The target is the rubrerythrin rubredoxin-like domain-containing protein.

Target sequence: MKQFFKSESGEIHFGDLAEPGFLAAKIENIDSILENLGAKKLWRCTVCNDLHIGEKPPKICPTCFAEEAYVEINKKEFLEMVK

Starting binder sequence: SESLIDFLKENLPPEEVARFIERFRRLMRRATPEERERLREAGAPEAMREMAEAVREAVENGDNEEAIRIMERFVDFLERIIRRS

All structures and outcomes described here were predicted by computation, and none was measured in an experiment.

## Candidate 1: P45G

The binder mutation P45G, in helix 4, ranked far lower than the starting design, which remained the parent sequence. P45 had rested against the target's I60, F65 and E67, whereas the glycine variant could not be placed reliably on the target. Glycine removes proline's nonpolar ring and frees the backbone, and either effect may have mattered in this sequence.

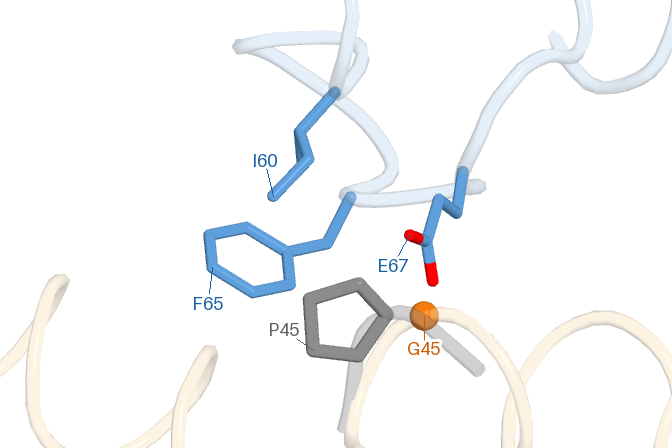
P45G beside target I60, F65 and E67, with the old side chain in gray, the new residue in orange and target residues in blue. These views use one predicted model apiece and draw its polar contacts as dashes; only those that persist from model to model count as bonds in the text.

## Candidate 2: L39Y

L39Y, in helix 3, was expected to reduce affinity and was set aside. Both leucine and tyrosine lay against the target's F65, so the contacts alone did not explain the decline. The larger, more polar ring may have fitted less comfortably there.

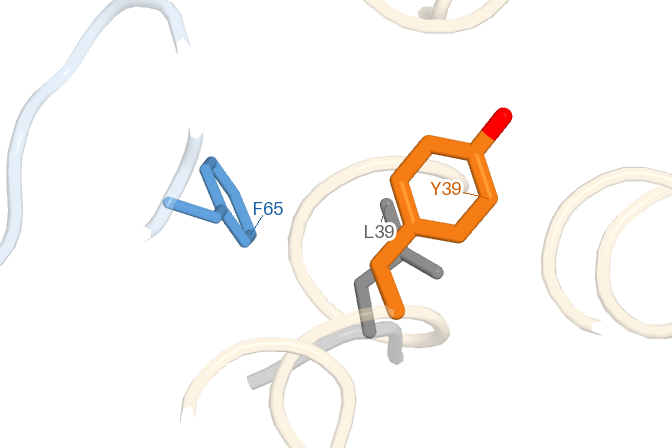
L39Y next to target F65.

## Candidate 3: M48Y

With M48Y in helix 4, the candidate was far inferior by the score and was discarded. Methionine had nestled against target V47, C64 and A66, but no dependable binding mode emerged with tyrosine. A flexible, unbranched side chain can probably adapt to this nonpolar patch in a way that a rigid ring cannot.

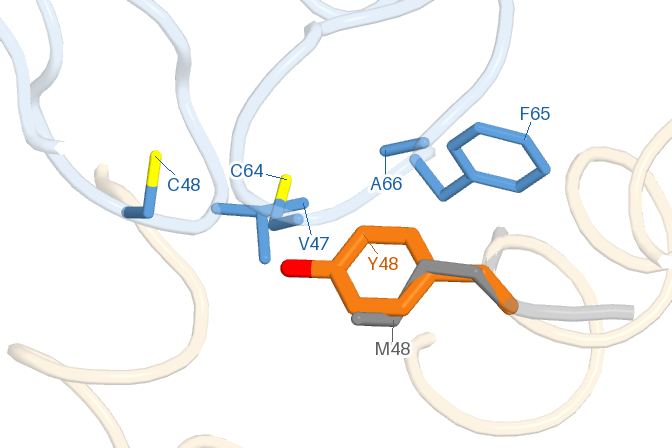
M48Y superimposed on the parent's pose, with target V47, C48, C64, F65 and A66.

## Candidate 4: R56D

The charge reversal R56D, further along helix 4, ranked far lower, leaving the parent sequence unchanged. R56 had only grazed the target's T46, yet the aspartate variant had no convincing position on the target. So faint a contact does not account for the result. Added negative charge near an acidic target surface, or aspartate's poor helix propensity, may have contributed.

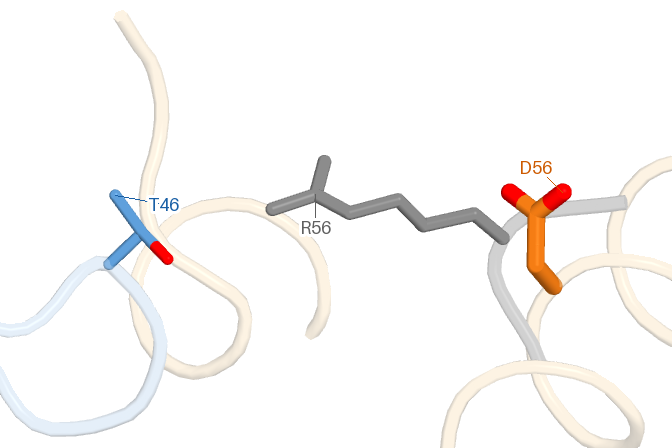
R56D near target T46.

## Candidate 5: M48D

M48D was expected to reduce affinity greatly and was not kept. Methionine's packing against target V47, C64 and A66 gave way to an uncertain arrangement of the complex. Aspartate is short, and its charge is costly to bury. Taken with the tyrosine result, this suggested that the site favors a side chain that is both nonpolar and pliable.

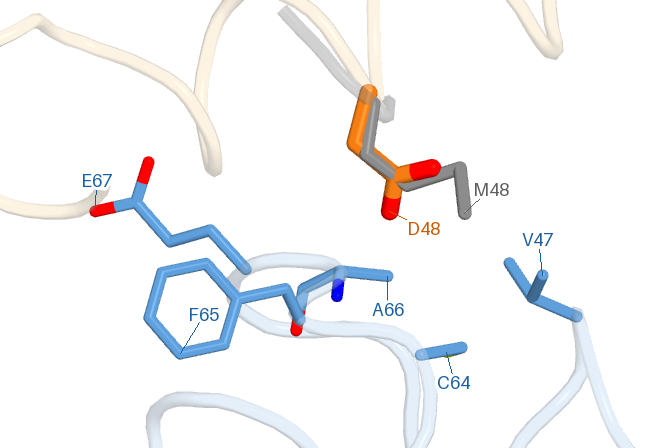
M48D overlaid on the parent's pose, with target V47, C64, F65, A66 and E67.

## Candidate 6: E46R

The charge reversal E46R, in helix 4, ranked higher and became the new parent sequence. The binder's E46 had pressed against the target's E67, bringing like charges together. Arginine formed a salt bridge with that glutamate instead, and the binder's R49 also settled against it. Turning a repulsion into an attraction was the likely source of the gain.

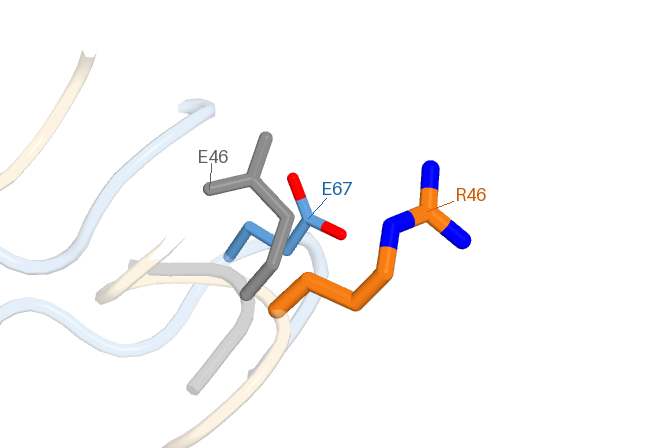
E46R beside target E67.

## Candidate 7: P45G

Introduced into the parent sequence carrying R46, P45G was far inferior by the score and was dropped. Proline had packed against target I60, F65 and E67, with a hydrogen bond between its backbone and that of E67. Glycine merely brushed target F65, A66 and E67. In this background, losing the ring appeared to loosen both the packing and the backbone pairing.

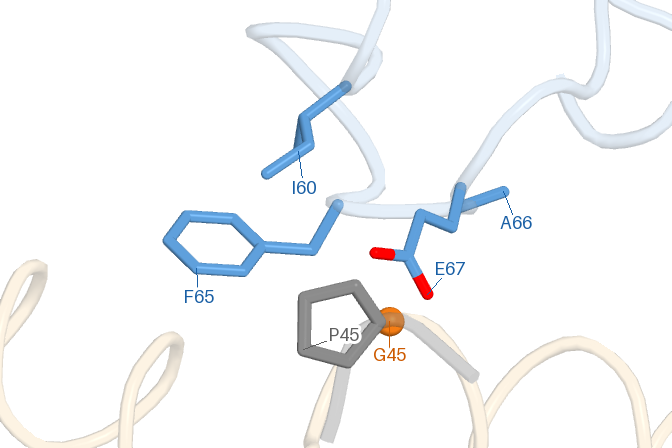
P45G with target I60, F65, A66 and E67.

## Candidate 8: R49K

R49K, in helix 4, ranked about level with the parent sequence, which was retained. Arginine had hydrogen-bonded to target T46 and the backbone of E67 while lying against A66, E67 and A69. Lysine made only glancing contact with target E67 and E68. Since so much contact was lost at no evident cost, those particular interactions were probably dispensable.

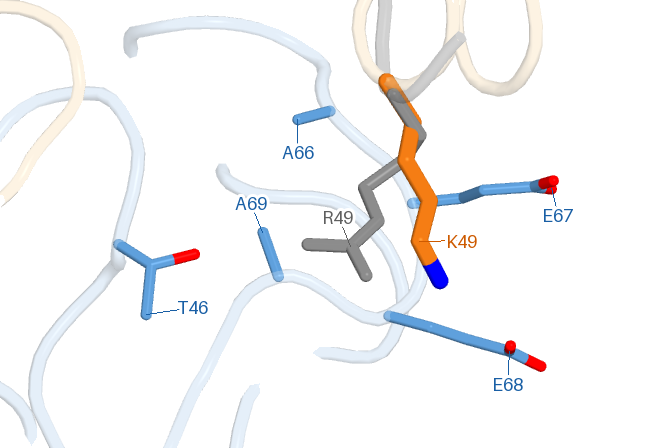
R49K among target T46, A66, E67, E68 and A69.

## Candidate 9: L4M

In helix 1, L4M ranked lower and was not carried forward. Methionine preserved leucine's packing against target V47 and its backbone hydrogen bond to T46, and added a backbone bond to V47. Nearby, however, the binder's S1 lost its backbone hydrogen bond to target R44, and the binder's S3 no longer leaned on T46. These losses may have outweighed the local gain, which illustrates why a mutation's neighbors also need inspection.

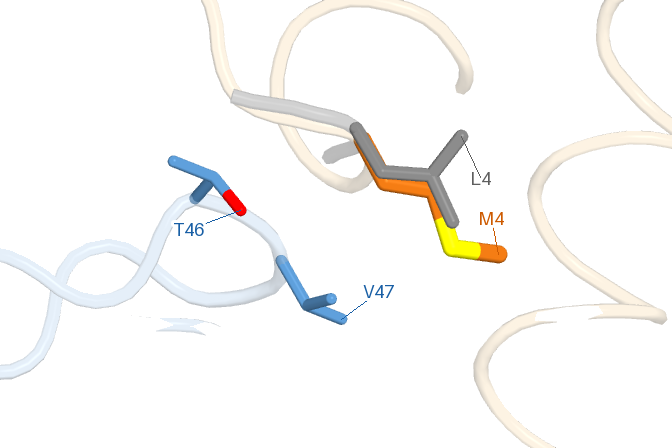
L4M beside target T46 and V47.

## Candidate 10: I5L

The adjacent mutation I5L was expected to reduce affinity, so isoleucine stayed. Both residues made a main-chain hydrogen bond with target V47 and sat against C48, leaving no obvious explanation in the contacts. The two isomers branch at different carbons, and isoleucine's shape may have matched this surface more closely.

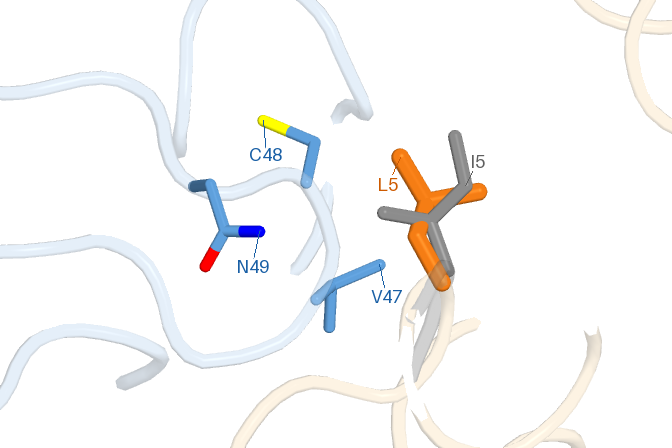
I5L with target V47, C48 and N49.

## Candidate 11: L78M

L78M, in helix 5, was superior by the score and joined E46R in the parent sequence. Neither leucine nor methionine made persistent contact with the target, so the interface offered no direct explanation. Methionine might have adjusted the packing among the binder's own helices, but this remained conjecture.

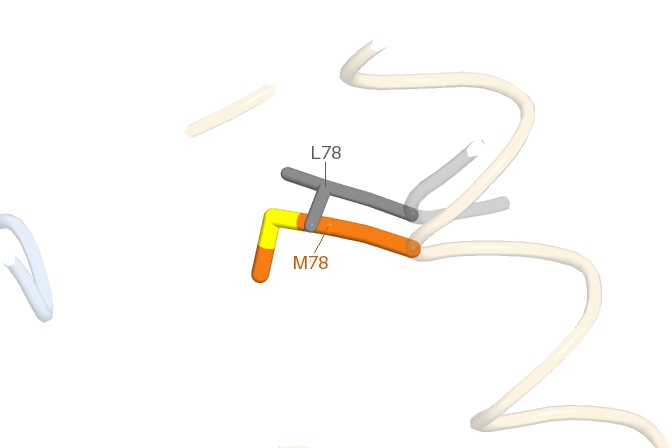
L78M, with no target residue near enough to be drawn.

## Candidate 12: D6E

Lengthening an acidic side chain in helix 1 through D6E gave a lower-ranking candidate, which was rejected. Aspartate and glutamate each hydrogen-bonded to the target's N49, so the contacts did not distinguish them. Glutamate has an extra rotatable bond and may have paid more entropy to make the same interaction.

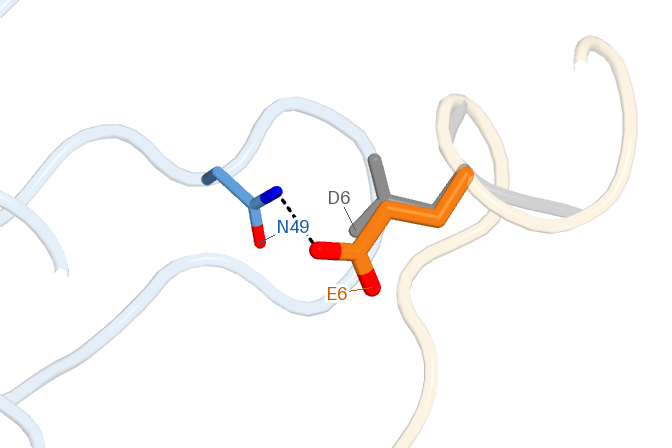
D6E next to target N49.

## Candidate 13: P45G

In the parent sequence carrying both R46 and M78, P45G left predicted affinity about unchanged and was not adopted. Glycine lost proline's packing against target I60, F65 and E67 but kept the backbone hydrogen bond to E67. Elsewhere, the binder's M48 gained contact with target V47, while its R49 drew away from target A66.

The surviving backbone bond and the new packing may have compensated for the missing ring. Only L78M separated this candidate from candidate 7, suggesting that a residue away from the interface can alter the predicted tolerance for a mutation within it.

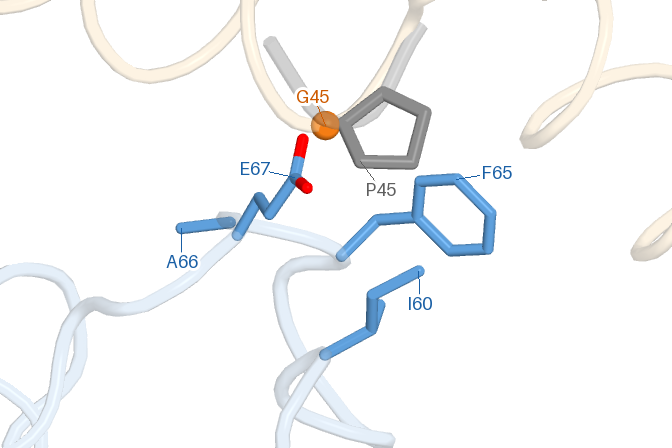
P45G near target I60, F65, A66 and E67.

## Candidate 14: R49E

R49E ranked far below the parent sequence and was discarded. Arginine had lain along target A66 and E67, whereas the glutamate variant yielded no trustworthy model of the complex. Lysine had been tolerated here, so the probable cause was a negative charge placed near the target's E67 and E68.

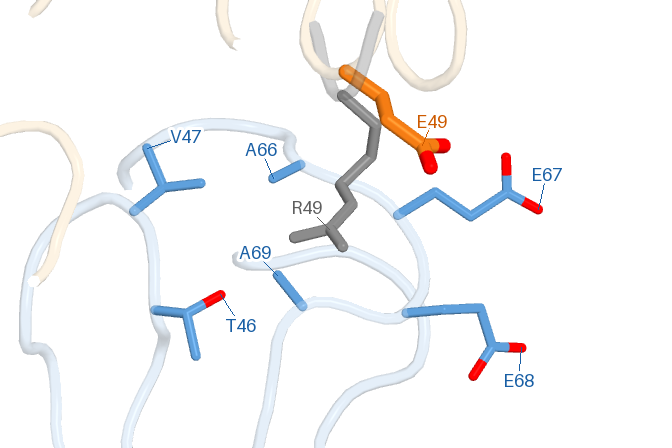
R49E among target T46, V47, A66, E67, E68 and A69.

## Candidate 15: P45A

P45A was expected to reduce affinity sharply, and proline was kept. The parent's packing against target I60, F65 and E67, together with its backbone bond to E67, gave way to a poorly defined complex. Loss of the ring could not be the whole explanation, because glycine had been tolerated in this same background. Perhaps glycine allowed a backbone adjustment that alanine did not, although the contacts left this unresolved.

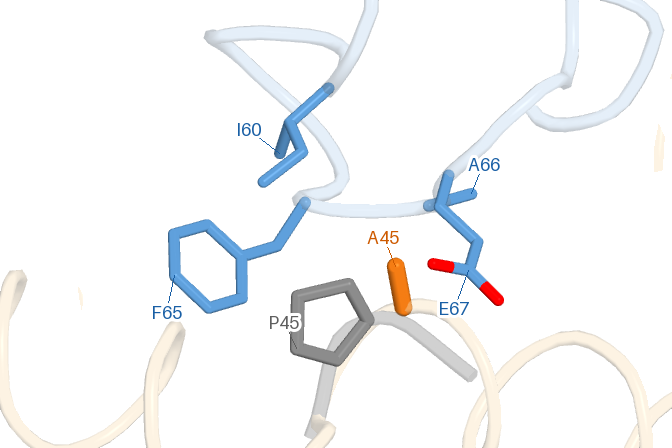
P45A superimposed on the parent's pose, with target I60, F65, A66 and E67.

## Candidate 16: R49Q

By the score, R49Q was comparable to the parent sequence and did not replace it. Where arginine had packed against target A66 and E67, glutamine kept the A66 contact and hydrogen-bonded to the backbone of E67 and E68. The binder's R46 lost its salt bridge to E67, a loss the new bonds may have offset. Position 49 thus seemed to accept a positive or neutral polar residue, but not an acidic one.

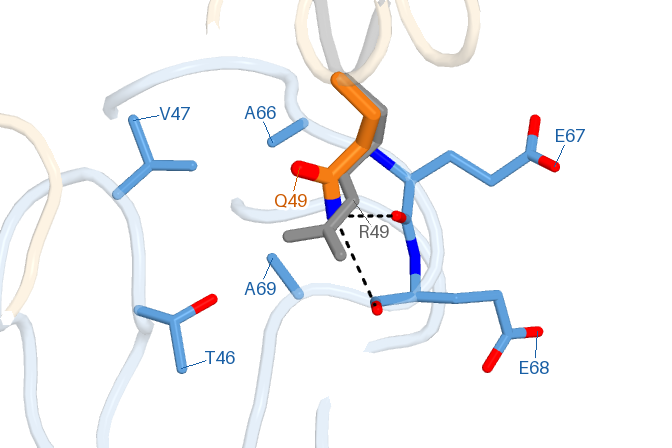
R49Q with target T46, V47, A66, E67, E68 and A69.

## Candidate 17: N61R

N61R, at the end of helix 4, made no appreciable difference to the ranking, and asparagine was retained. Neither residue engaged the target consistently. The contrast with E46R suggested that the value of an added positive charge depended on where it was placed.

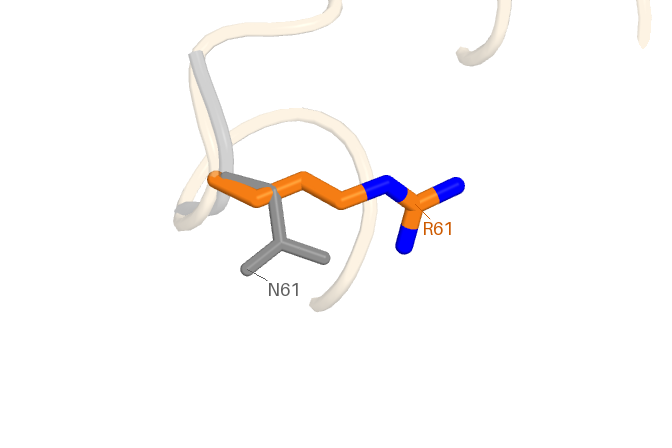
N61R, with no target residue close enough to be shown.

## Candidate 18: R46E

The reversion R46E was inferior by the score, so arginine remained. The salt bridge to target E67 was replaced by a marginal contact, and the binder's R49 lost its packing against target A66. This supported the reading of candidate 6: with or without M78, arginine was preferred to glutamate opposite E67.

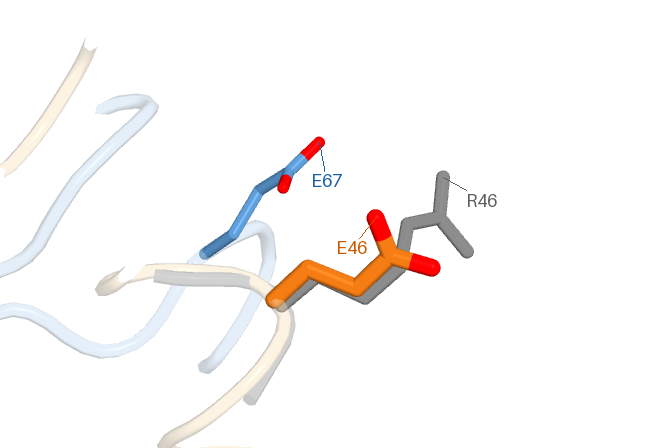
R46E beside target E67.

## The resulting design and what the target favors

The best design overall was candidate 11, which carried E46R and L78M. It ranked far higher than the starting design, and its interface was predicted with confidence.

Final binder sequence: SESLIDFLKENLPPEEVARFIERFRRLMRRATPEERERLREAGAPRAMREMAEAVREAVENGDNEEAIRIMERFVDFMERIIRRS

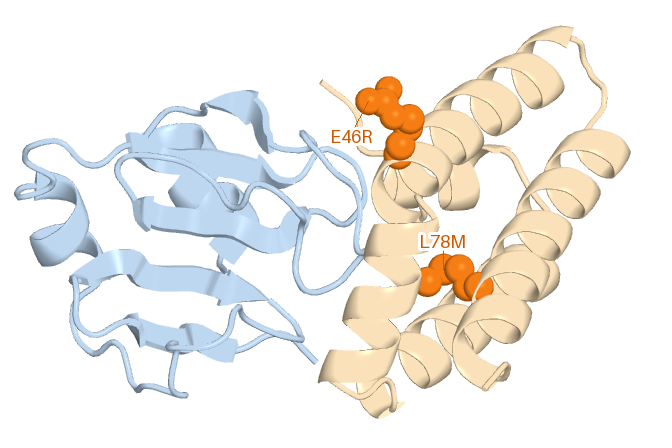
The final complex, with the target in pale blue, the binder in pale orange and the side chains changed by E46R and L78M as orange spheres.

The predictions favor a binder that covers the target's loop from I60 to E67 with closely fitting, largely nonpolar side chains. In the final model, binder M28, R36, L39, A44 and P45 surrounded target F65, while binder F24, R40 and M48 met target C64, I60 and A66, respectively. Leucine is preferred to tyrosine at position 39, and methionine is strongly preferred to tyrosine or aspartate at 48. Proline is the safest choice at 45, where alanine fared poorly and glycine was tolerated in only one background.

At the binder's N-terminus, the predictions favor keeping S1, S3, L4, I5 and D6 against the target segment from R44 to N49. This means nonpolar side chains and backbone hydrogen bonds at positions 4 and 5, and a short hydrogen-bonding side chain at 6. Even conservative mutations at these three positions ranked lower.

Charge should complement the target's acidic residues, as binder R46 did at target E67 and binder R25, which was never varied, did at target D16. Position 49 can hold arginine, lysine or glutamine, but the predictions argue against acidic residues at 46, 49 and 56. Away from the interface, they favor methionine over leucine at position 78, for reasons the contacts did not reveal.